Scientist: The target is a bacterial FlgD/Vpr Ig-like domain-containing protein, with this sequence: MVHVSGGYGEEPRPGLRYLGQNSPNPFRAMTTIRYALPDARWVTLSIYDVRGALVRRLISGTVSAGAHQVMWDGRDGRGREVASGIYFYHLEAGEQSETKRMVLVR

The starting design is an 88-residue minibinder: DSIDSLSEEEGAELLKVLFEAIDSGDEKLFVKAMKEADPSLEEKAAKFFKAIMKIGPKGFAKQFENLFKDPELARRAMKAIVEQLKNQ

A model of the two together, with the target as the first chain:
């Protein structure tokens, strides 16, 4: 990891609040979500449907600085395939958050 | 049924209209596009538009612009969205 300051006492930075568009998109079976962090911090990355209901939590824990990726296989937290349609993925990293959307077409 | 009777190009255009309606916050246009895809969806479309506005950030049409260049895939995506709304 390249930065150890953790943001304590440091000036605010335009950190890597980068939440990437999933690829492939649309996807049929699996898709990759990329994100980047300026320093180590607690992260959640969650999938929601159009009603705002949680479909699956992909990441929940401390994640190091730098670039990361995670895959989603179109299944909910019980392992069941979700229907084709529009889904949202939401990244929270400290006080920062970002939401993007994806389309599943089987 | 309406979506199954559309050409690939017509389906792709309808999907583009749908996503532009989301981006502009135009509920009437969104509902009209959904009704053209499936006439039974008027009430469900209005409800889902409101839910999408609460969750989704803008940029739907731009984020998916390459999809509209693949009409067969775009029509399949439109059909998938129709089915998603029917099952809600």
């Amino acid at each position: 990891m390249v930065h150890v300051s953790g943001g304590y006492g440091e000036e605010p930075r335009p950190g890597l609040r980068y939440l990437g568009q999933n690829s492939p998109n649309p996807f049929r079976a699996m898709t990759t979500i990329r994100y980047a962090l300026p320093d180590a911090r607690w992260v959640t990355l969650s999938i929601y449907d159009v009603r705002g209901a949680l479909v699956r939590r992909l990441i929940s824990g401390t994640v190091s600085a730098g670039a990361h990726q995670v895959m989603w296989d179109g299944r909910d937290g019980r392992g069941r395939e979700v229907a084709s349609g529009i889904y949202f993925y939401h990244l929270e990293a400290g006080e920062q958050s970002e939401t993007k959307r994806m389309v599943l077409v089987r | 049924d309406s979506i199954d009777s559309l050409s690939e190009e017509e389906g792709a255009e309808l999907l583009k209209v749908l996503f532009e309606a989301i981006d502009s916050g135009d509920e009437k246009l969104f509902v009209k596009a959904m009704k053209e895809a499936d006439p039974s969806l008027e009430e469900k479309a209005a409800k889902f538009f409101k839910a999408i506005m609460k969750i989704g950030p803008k940029g739907f049409a731009k984020q998916f612009e390459n999809l509209f260049k693949d009409p067969e895939l775009a029509r399949r995506a439109m059909k998938a969205i129709v089915e998603q709304l029917k099952n809600q």

Where does it sit?

Colleague: Against the target's strand residues Ile86, Phe88, Arg101 and Val103, and neighbouring loop residues including Pro26, Val50, Arg51 and Val105. The site offers hydrophobic patches, arginines and backbone groups available for hydrogen bonding. All the complexes are modelled, and the binding outcomes are predictions drawn from them, not measurements.

Scientist: Does the binder's Val17Ala+Phe60Tyr variant bind more tightly than the starting design?

Colleague: Yes, it is predicted to bind much more tightly, and becomes the working design. Position 17, in helix 1, has no steady target contact either way. Loop residue Phe60 lay against target Ile86, Phe88 and Arg101, whereas tyrosine only grazes Lys100. Binder Phe19 now meets target Arg101 and Val103 and makes a backbone hydrogen bond with Arg101, while binder Pro57 and Phe64 lose contacts there. The gain may come from this repacking, though neither replacement can be credited alone.

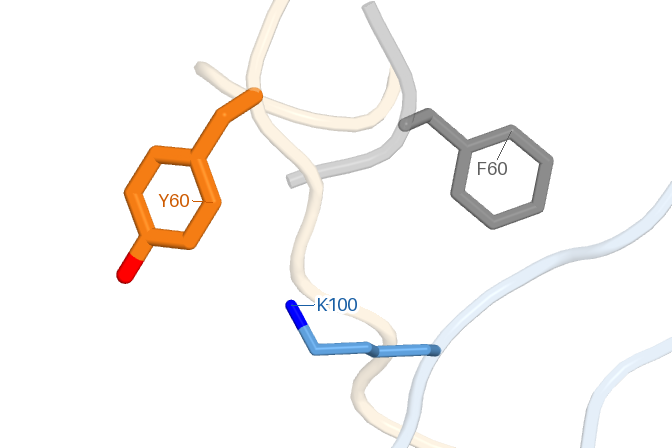
Phe60Tyr near target Lys100, with the old binder overlaid on the new pose, the old side chain gray, the new one orange and target residues blue. The close-ups each come from a single predicted structure, whose polar contacts are dashed; only those that persist from model to model count as bonds in the text.

Scientist: Is Phe48Leu+Ile55Met enhancing, neutral or detrimental for affinity?

Colleague: Strongly detrimental, by prediction. Both positions are in helix 3. Leucine keeps target Val50 but loses Arg51. Ile55 touched target Tyr48, Gly52, Phe88 and Thr99, with a backbone hydrogen bond to the last; methionine retains only Phe88. Both substitutes are hydrophobic, so shape probably matters as well.

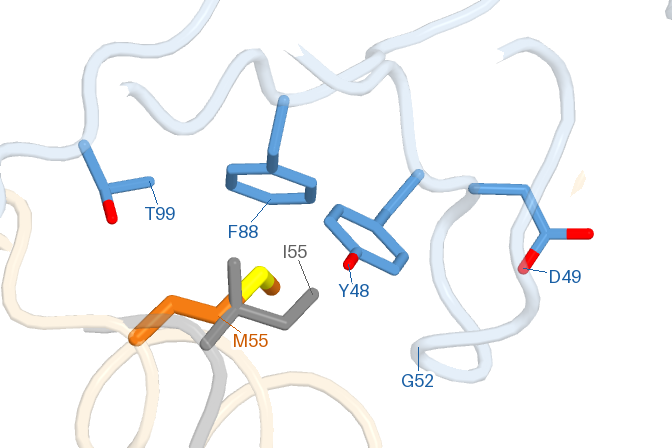
Ile55Met with target Tyr48, Gly52, Phe88 and Thr99.

Scientist: How does Lys58His+Leu85Tyr affect the bound state?

Colleague: It is predicted to be stabilised, and both replacements join the working design. Loop residue Lys58 made a backbone hydrogen bond with target Thr99. Histidine instead rests its ring against Phe88 and Thr99, and binder Pro57 takes up the backbone pairing. Position 85, in helix 5, touches target Val50 before and after. Binder Ile22 and Ile55 gain target Phe88 and His90 respectively. Some contacts go, but better coverage around Phe88 plausibly outweighs them.

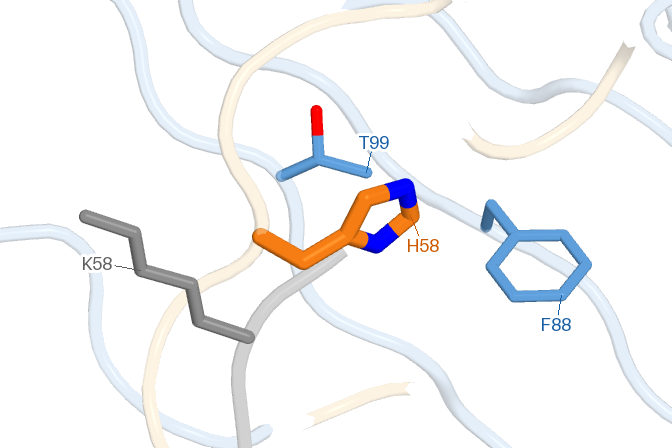
Lys58His beside target Phe88 and Thr99.

Scientist: Does Phe48Ile+His58Asn bind more tightly than the working design?

Colleague: No; predicted binding is far weaker. Isoleucine loses target Arg51 and hardly reaches Val50. Asparagine leaves target Phe88 and only brushes Thr99, Lys100 and Arg101. Binder Ile22 also loses its contacts. Two flat rings have given way to smaller side chains, which probably cover less surface.

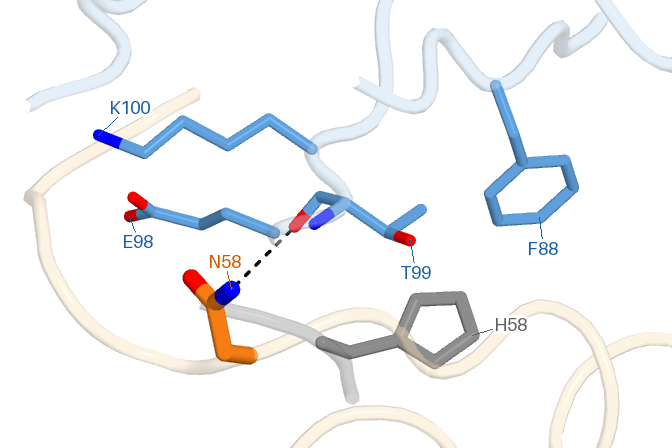
His58Asn with target Phe88, Glu98, Thr99 and Lys100.

Scientist: How would you classify Ile52Arg+Tyr85Leu?

Colleague: As highly detrimental to predicted affinity. Ile52, in helix 3, bridged target Val50 and Phe88; arginine keeps only Phe88 and brings a charge to a hydrophobic patch. Leu85 still touches target Val50. Since leucine served there in earlier designs, I suspect the arginine, but the pair doesn't isolate it.

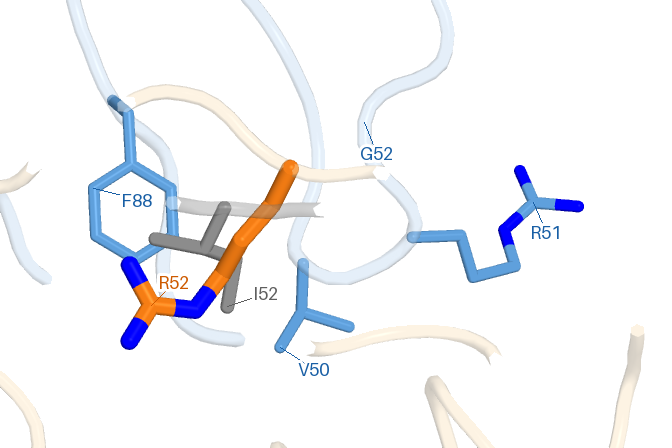
Ile52Arg with target Val50, Arg51, Gly52 and Phe88.

Scientist: What is the impact of Phe48Tyr+Phe64Leu on the bound state?

Colleague: Its predicted stability is essentially unaltered, and the working design stays. Tyrosine keeps target Val50 and Arg51, suggesting that an aromatic ring suits position 48, where it can lie along the arginine. Leu64, in helix 4, loses target Gln21 but holds Asn25 and Arg101, so a smaller hydrophobic residue seems tolerable there.

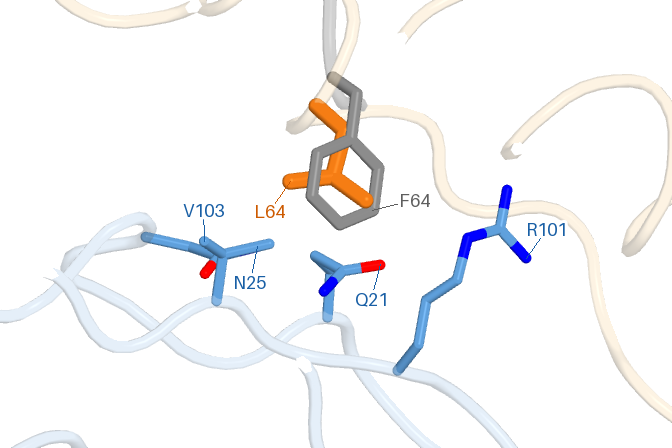
Phe64Leu with target Gln21, Asn25, Arg101 and Val103.

Scientist: Is binding tighter with Ile52Leu+Tyr85Arg?

Colleague: No, it is expected to be much weaker. Both original residues touched target Val50, and Ile52 also met Phe88. The variant has no reliable placement, so its contacts cannot explain the loss. Changing one side chain's branching and charging the other may spoil the fit around that valine.

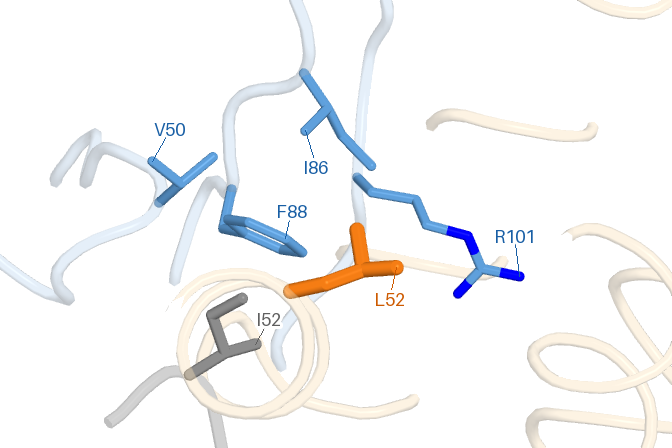
Ile52Leu overlaid on the earlier design's pose, with target Val50, Ile86 and Phe88.

Scientist: Is His58Tyr+Ile81Ser enhancing, neutral or detrimental?

Colleague: Markedly detrimental in the prediction. Tyrosine keeps target Phe88 and Thr99. In helix 5, Ile81 lay on target Gly85 and Ile86; serine loses Gly85 but hydrogen-bonds to the Ile86 backbone. The binder shifts, and its Gln84 loses its own bond to that backbone. The new bond apparently cannot make up for what is disturbed.

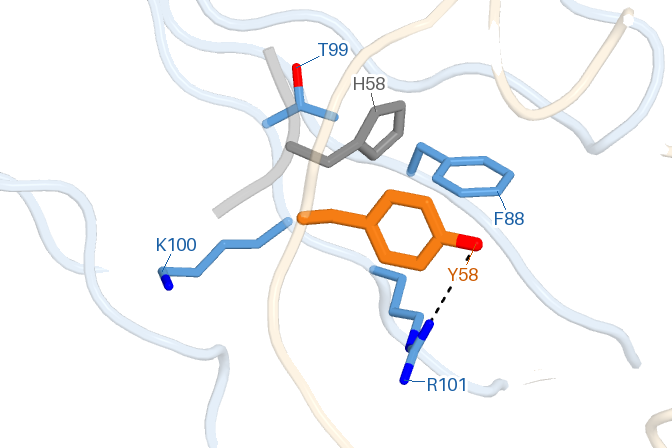
His58Tyr with target Phe88, Thr99, Lys100 and Arg101.

Scientist: How does the bound state respond to Gln63Leu+Gln84Arg?

Colleague: It is predicted to be greatly destabilised. Loop residue Gln63 touched target Gln21. Gln84, in helix 5, fitted against target Val50, Gly85 and Ile86 and hydrogen-bonded to the Ile86 backbone. Arginine is longer, charged and unable to accept hydrogen bonds with its side chain, so it may fit poorly, but the modelled position is too uncertain to tell.

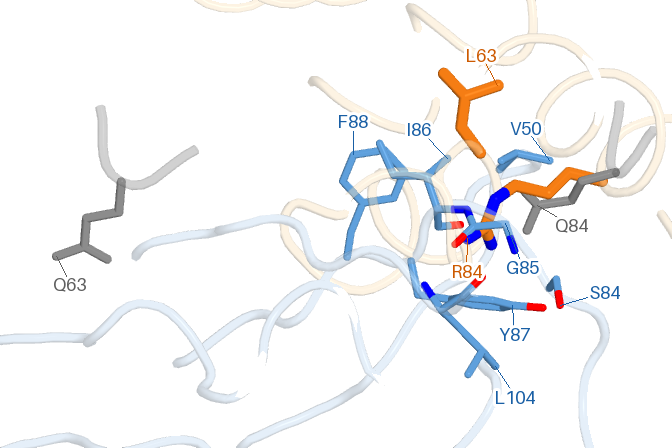
Gln84Arg and Gln63Leu overlaid on the earlier design's pose, with target Val50, Gly85 and Ile86.

Scientist: Does Ile52Pro+Arg76Leu bind more tightly?

Colleague: No; computed binding is far weaker. Proline loses target Val50 and probably distorts helix 3, while binder Phe19 loses several contacts. Arg76, in helix 5, lay on target Val105, close to the like-charged Arg28. Leucine removes that potential repulsion but scarcely reaches Val105, and any benefit is hidden.

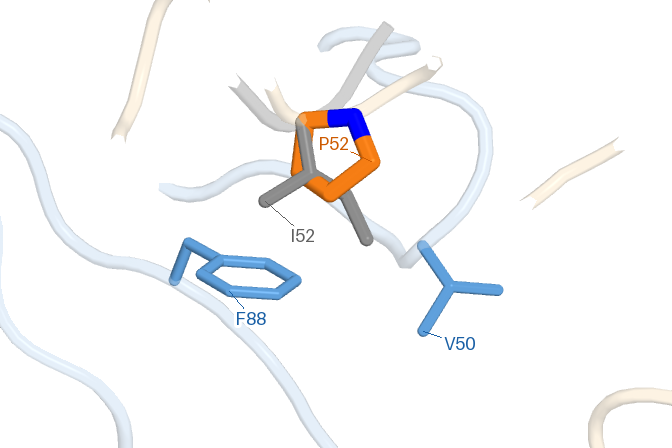
Ile52Pro beside target Val50 and Phe88.

Scientist: Which class does Gln84Lys+Gln88Leu fall into?

Colleague: Severely detrimental, as predicted affinity goes. The binder's terminal Gln88 touched target Val50 and Arg51 and hydrogen-bonded to Arg51, which a leucine side chain cannot do. Lysine likewise lacks the amide that Gln84 offered target Ile86. No dependable arrangement emerges, so lost hydrogen bonding is only a possible cause.

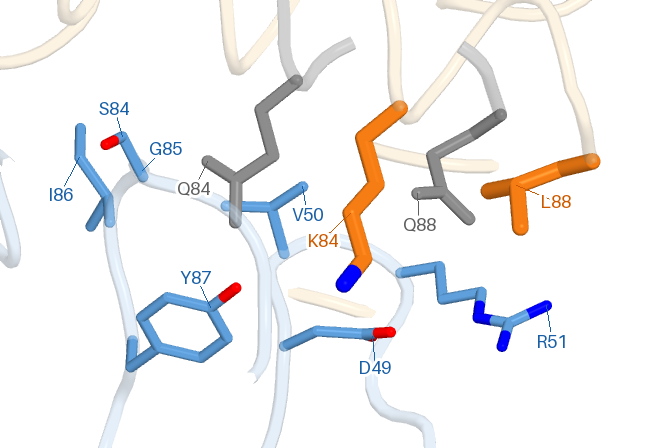
Gln84Lys and Gln88Leu with target Val50, Arg51, Gly85 and Ile86.

Scientist: How would you characterise the effect of Phe48Thr+Gln84Asp on the bound state?

Colleague: It is expected to be heavily destabilised, and the binder finds no well-defined position. Threonine is probably too small to span target Val50 and Arg51 as the ring did. Aspartate is shorter than glutamine and would put a charge beside target Val50 and Ile86.

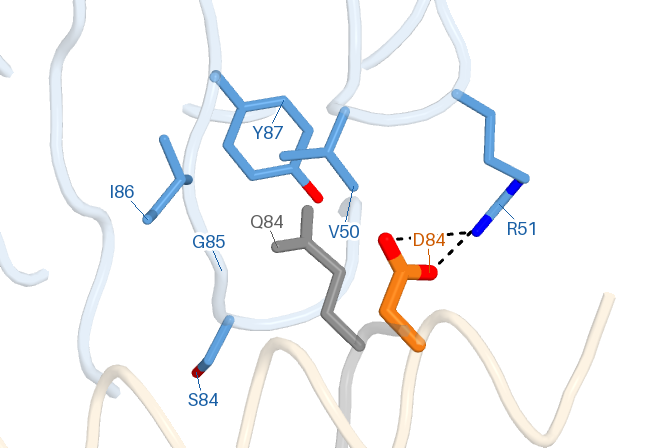
Gln84Asp with target Val50, Arg51, Gly85 and Ile86.

Scientist: Does Ile22Tyr+Gln84Tyr tighten binding?

Colleague: No, the prediction is much weaker binding. Tyr22, in helix 1, keeps target Phe88 and Arg101 and adds Ile86. Tyr84 touches target Val50 and Ala83, but gives up Gly85, Ile86 and the hydrogen bond. Binder Phe48 loses target Val50, and binder Ile55 loses Phe88, so the added bulk may displace useful neighbours.

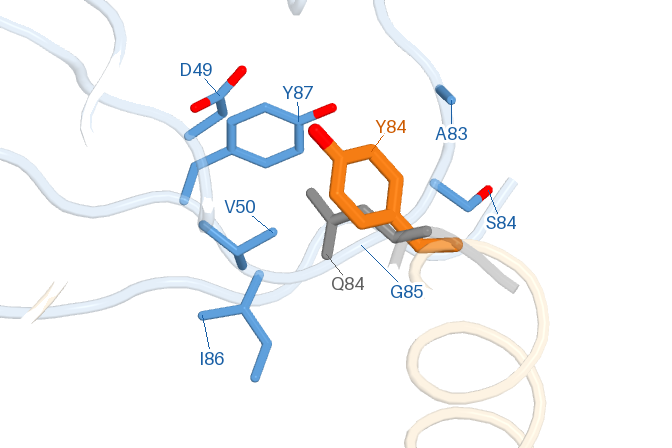
Gln84Tyr with target Val50, Ala83, Gly85 and Ile86.

Scientist: Is Phe19Gln+Gln84Tyr enhancing, neutral or detrimental?

Colleague: Predicted to be very detrimental. Phe19, in helix 1, covered target Ile86, Val103 and Arg101, a largely nonpolar surface that probably suits glutamine poorly. Tyrosine again removes the amide at 84. The binder's placement is uncertain, so the new contacts cannot be read.

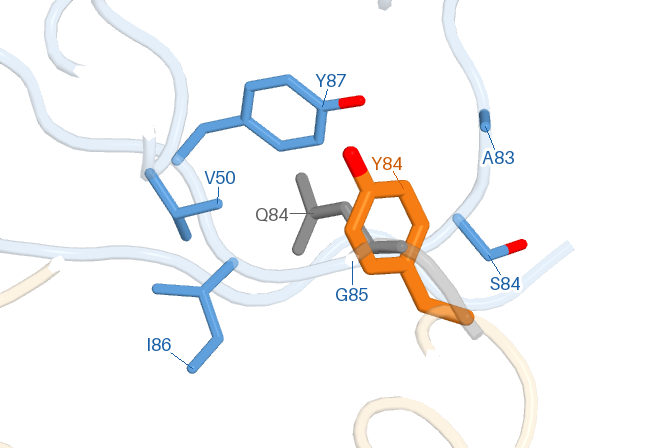
Gln84Tyr alongside target Val50, Ser84, Gly85 and Ile86.

Scientist: What does Phe19Pro+Leu67Met do to the bound state?

Colleague: It destabilises it greatly in the model. Pro19 makes no lasting target contact, losing both the ring's packing and the backbone bond with target Arg101, and may bend helix 1. Met67, in helix 4, keeps target Pro26, but binder Phe64 loses target Gln21 and Asn25. The contacts point more towards position 19, without proving it.

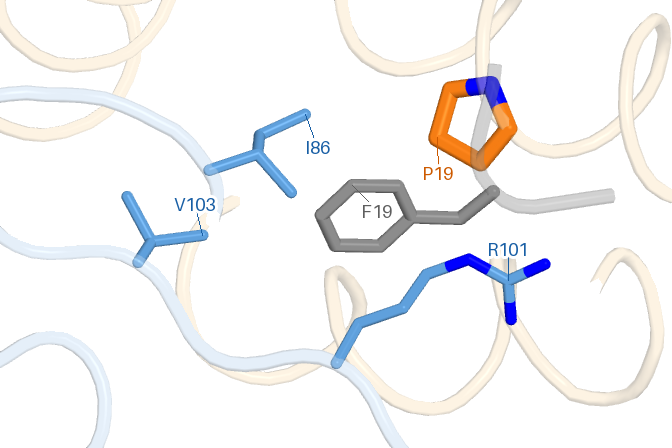
Phe19Pro with target Ile86, Arg101 and Val103.

Scientist: Does Ile52Leu+Pro57Tyr bind more tightly?

Colleague: No; modelled binding is far weaker. Leucine keeps target Phe88 but loses Val50. Tyr57 touches target Thr99 without the backbone pairing that proline made, although binder Ile55 gains a bond there. Proline's rigidity may help hold this loop in shape.

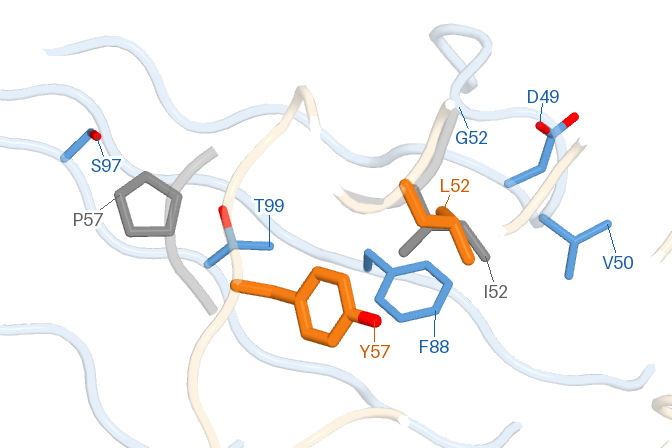
Pro57Tyr and Ile52Leu with target Val50, Phe88 and Thr99.

Scientist: How do you classify Ile52Met+Arg76Lys?

Colleague: Detrimental to predicted affinity, though less severely. Lysine keeps target Val105 and no longer sits close to Arg28. Methionine touches target Phe88 but misses Val50, as arginine, proline and leucine did, and binder Ile22 loses Phe88. Isoleucine's branching near the backbone may be what lets it reach both.

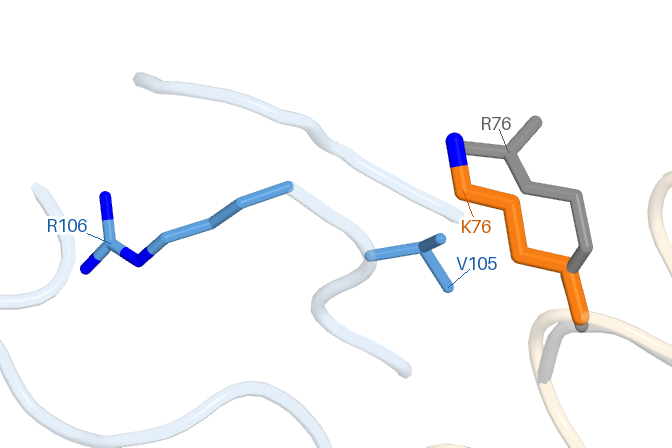
Arg76Lys beside target Val105 and Arg106.

Scientist: Which design comes out best overall?

Colleague: The one carrying Val17Ala+Lys58His+Phe60Tyr+Leu85Tyr. It has a confidently modelled interface and is predicted to bind far better than the start: DSIDSLSEEEGAELLKALFEAIDSGDEKLFVKAMKEADPSLEEKAAKFFKAIMKIGPHGYAKQFENLFKDPELARRAMKAIVEQYKNQ

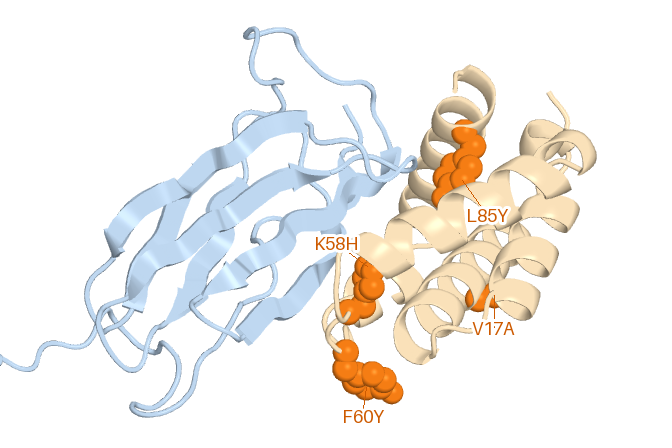
The final complex, with the target pale blue, the binder pale orange and side chains that differ from the start as orange spheres.

Scientist: So what does this target want from a binder?

Colleague: The predictions favor closely fitted hydrophobic side chains. Binder Phe19 covers target Ile86, Arg101 and Val103, and isoleucines at 22, 52 and 55 surround target Phe88. An aromatic ring at binder position 48 spans target Val50 and Arg51, while binder Ile81 rests on target Gly85 and Ile86.

Polar contacts complete the fit. Binder Gln84 bonds to the target's Ile86 backbone, binder Gln88 bonds to target Arg51, and binder Asp23 forms a salt bridge with target Arg101. The backbones of binder Pro57 and Gly59 pair with target Thr99, with the binder's His58 packed alongside.

Tyrosine at 48 and leucine at 64 appear tolerated together. The predictions argue against nonaromatic residues at 48, proline in the contacting helices, polar substitutes at 19 or 81, charged or bulky ones at 84, and even conservative changes at 52. Because the replacements all came in pairs, each single-position preference remains an inference.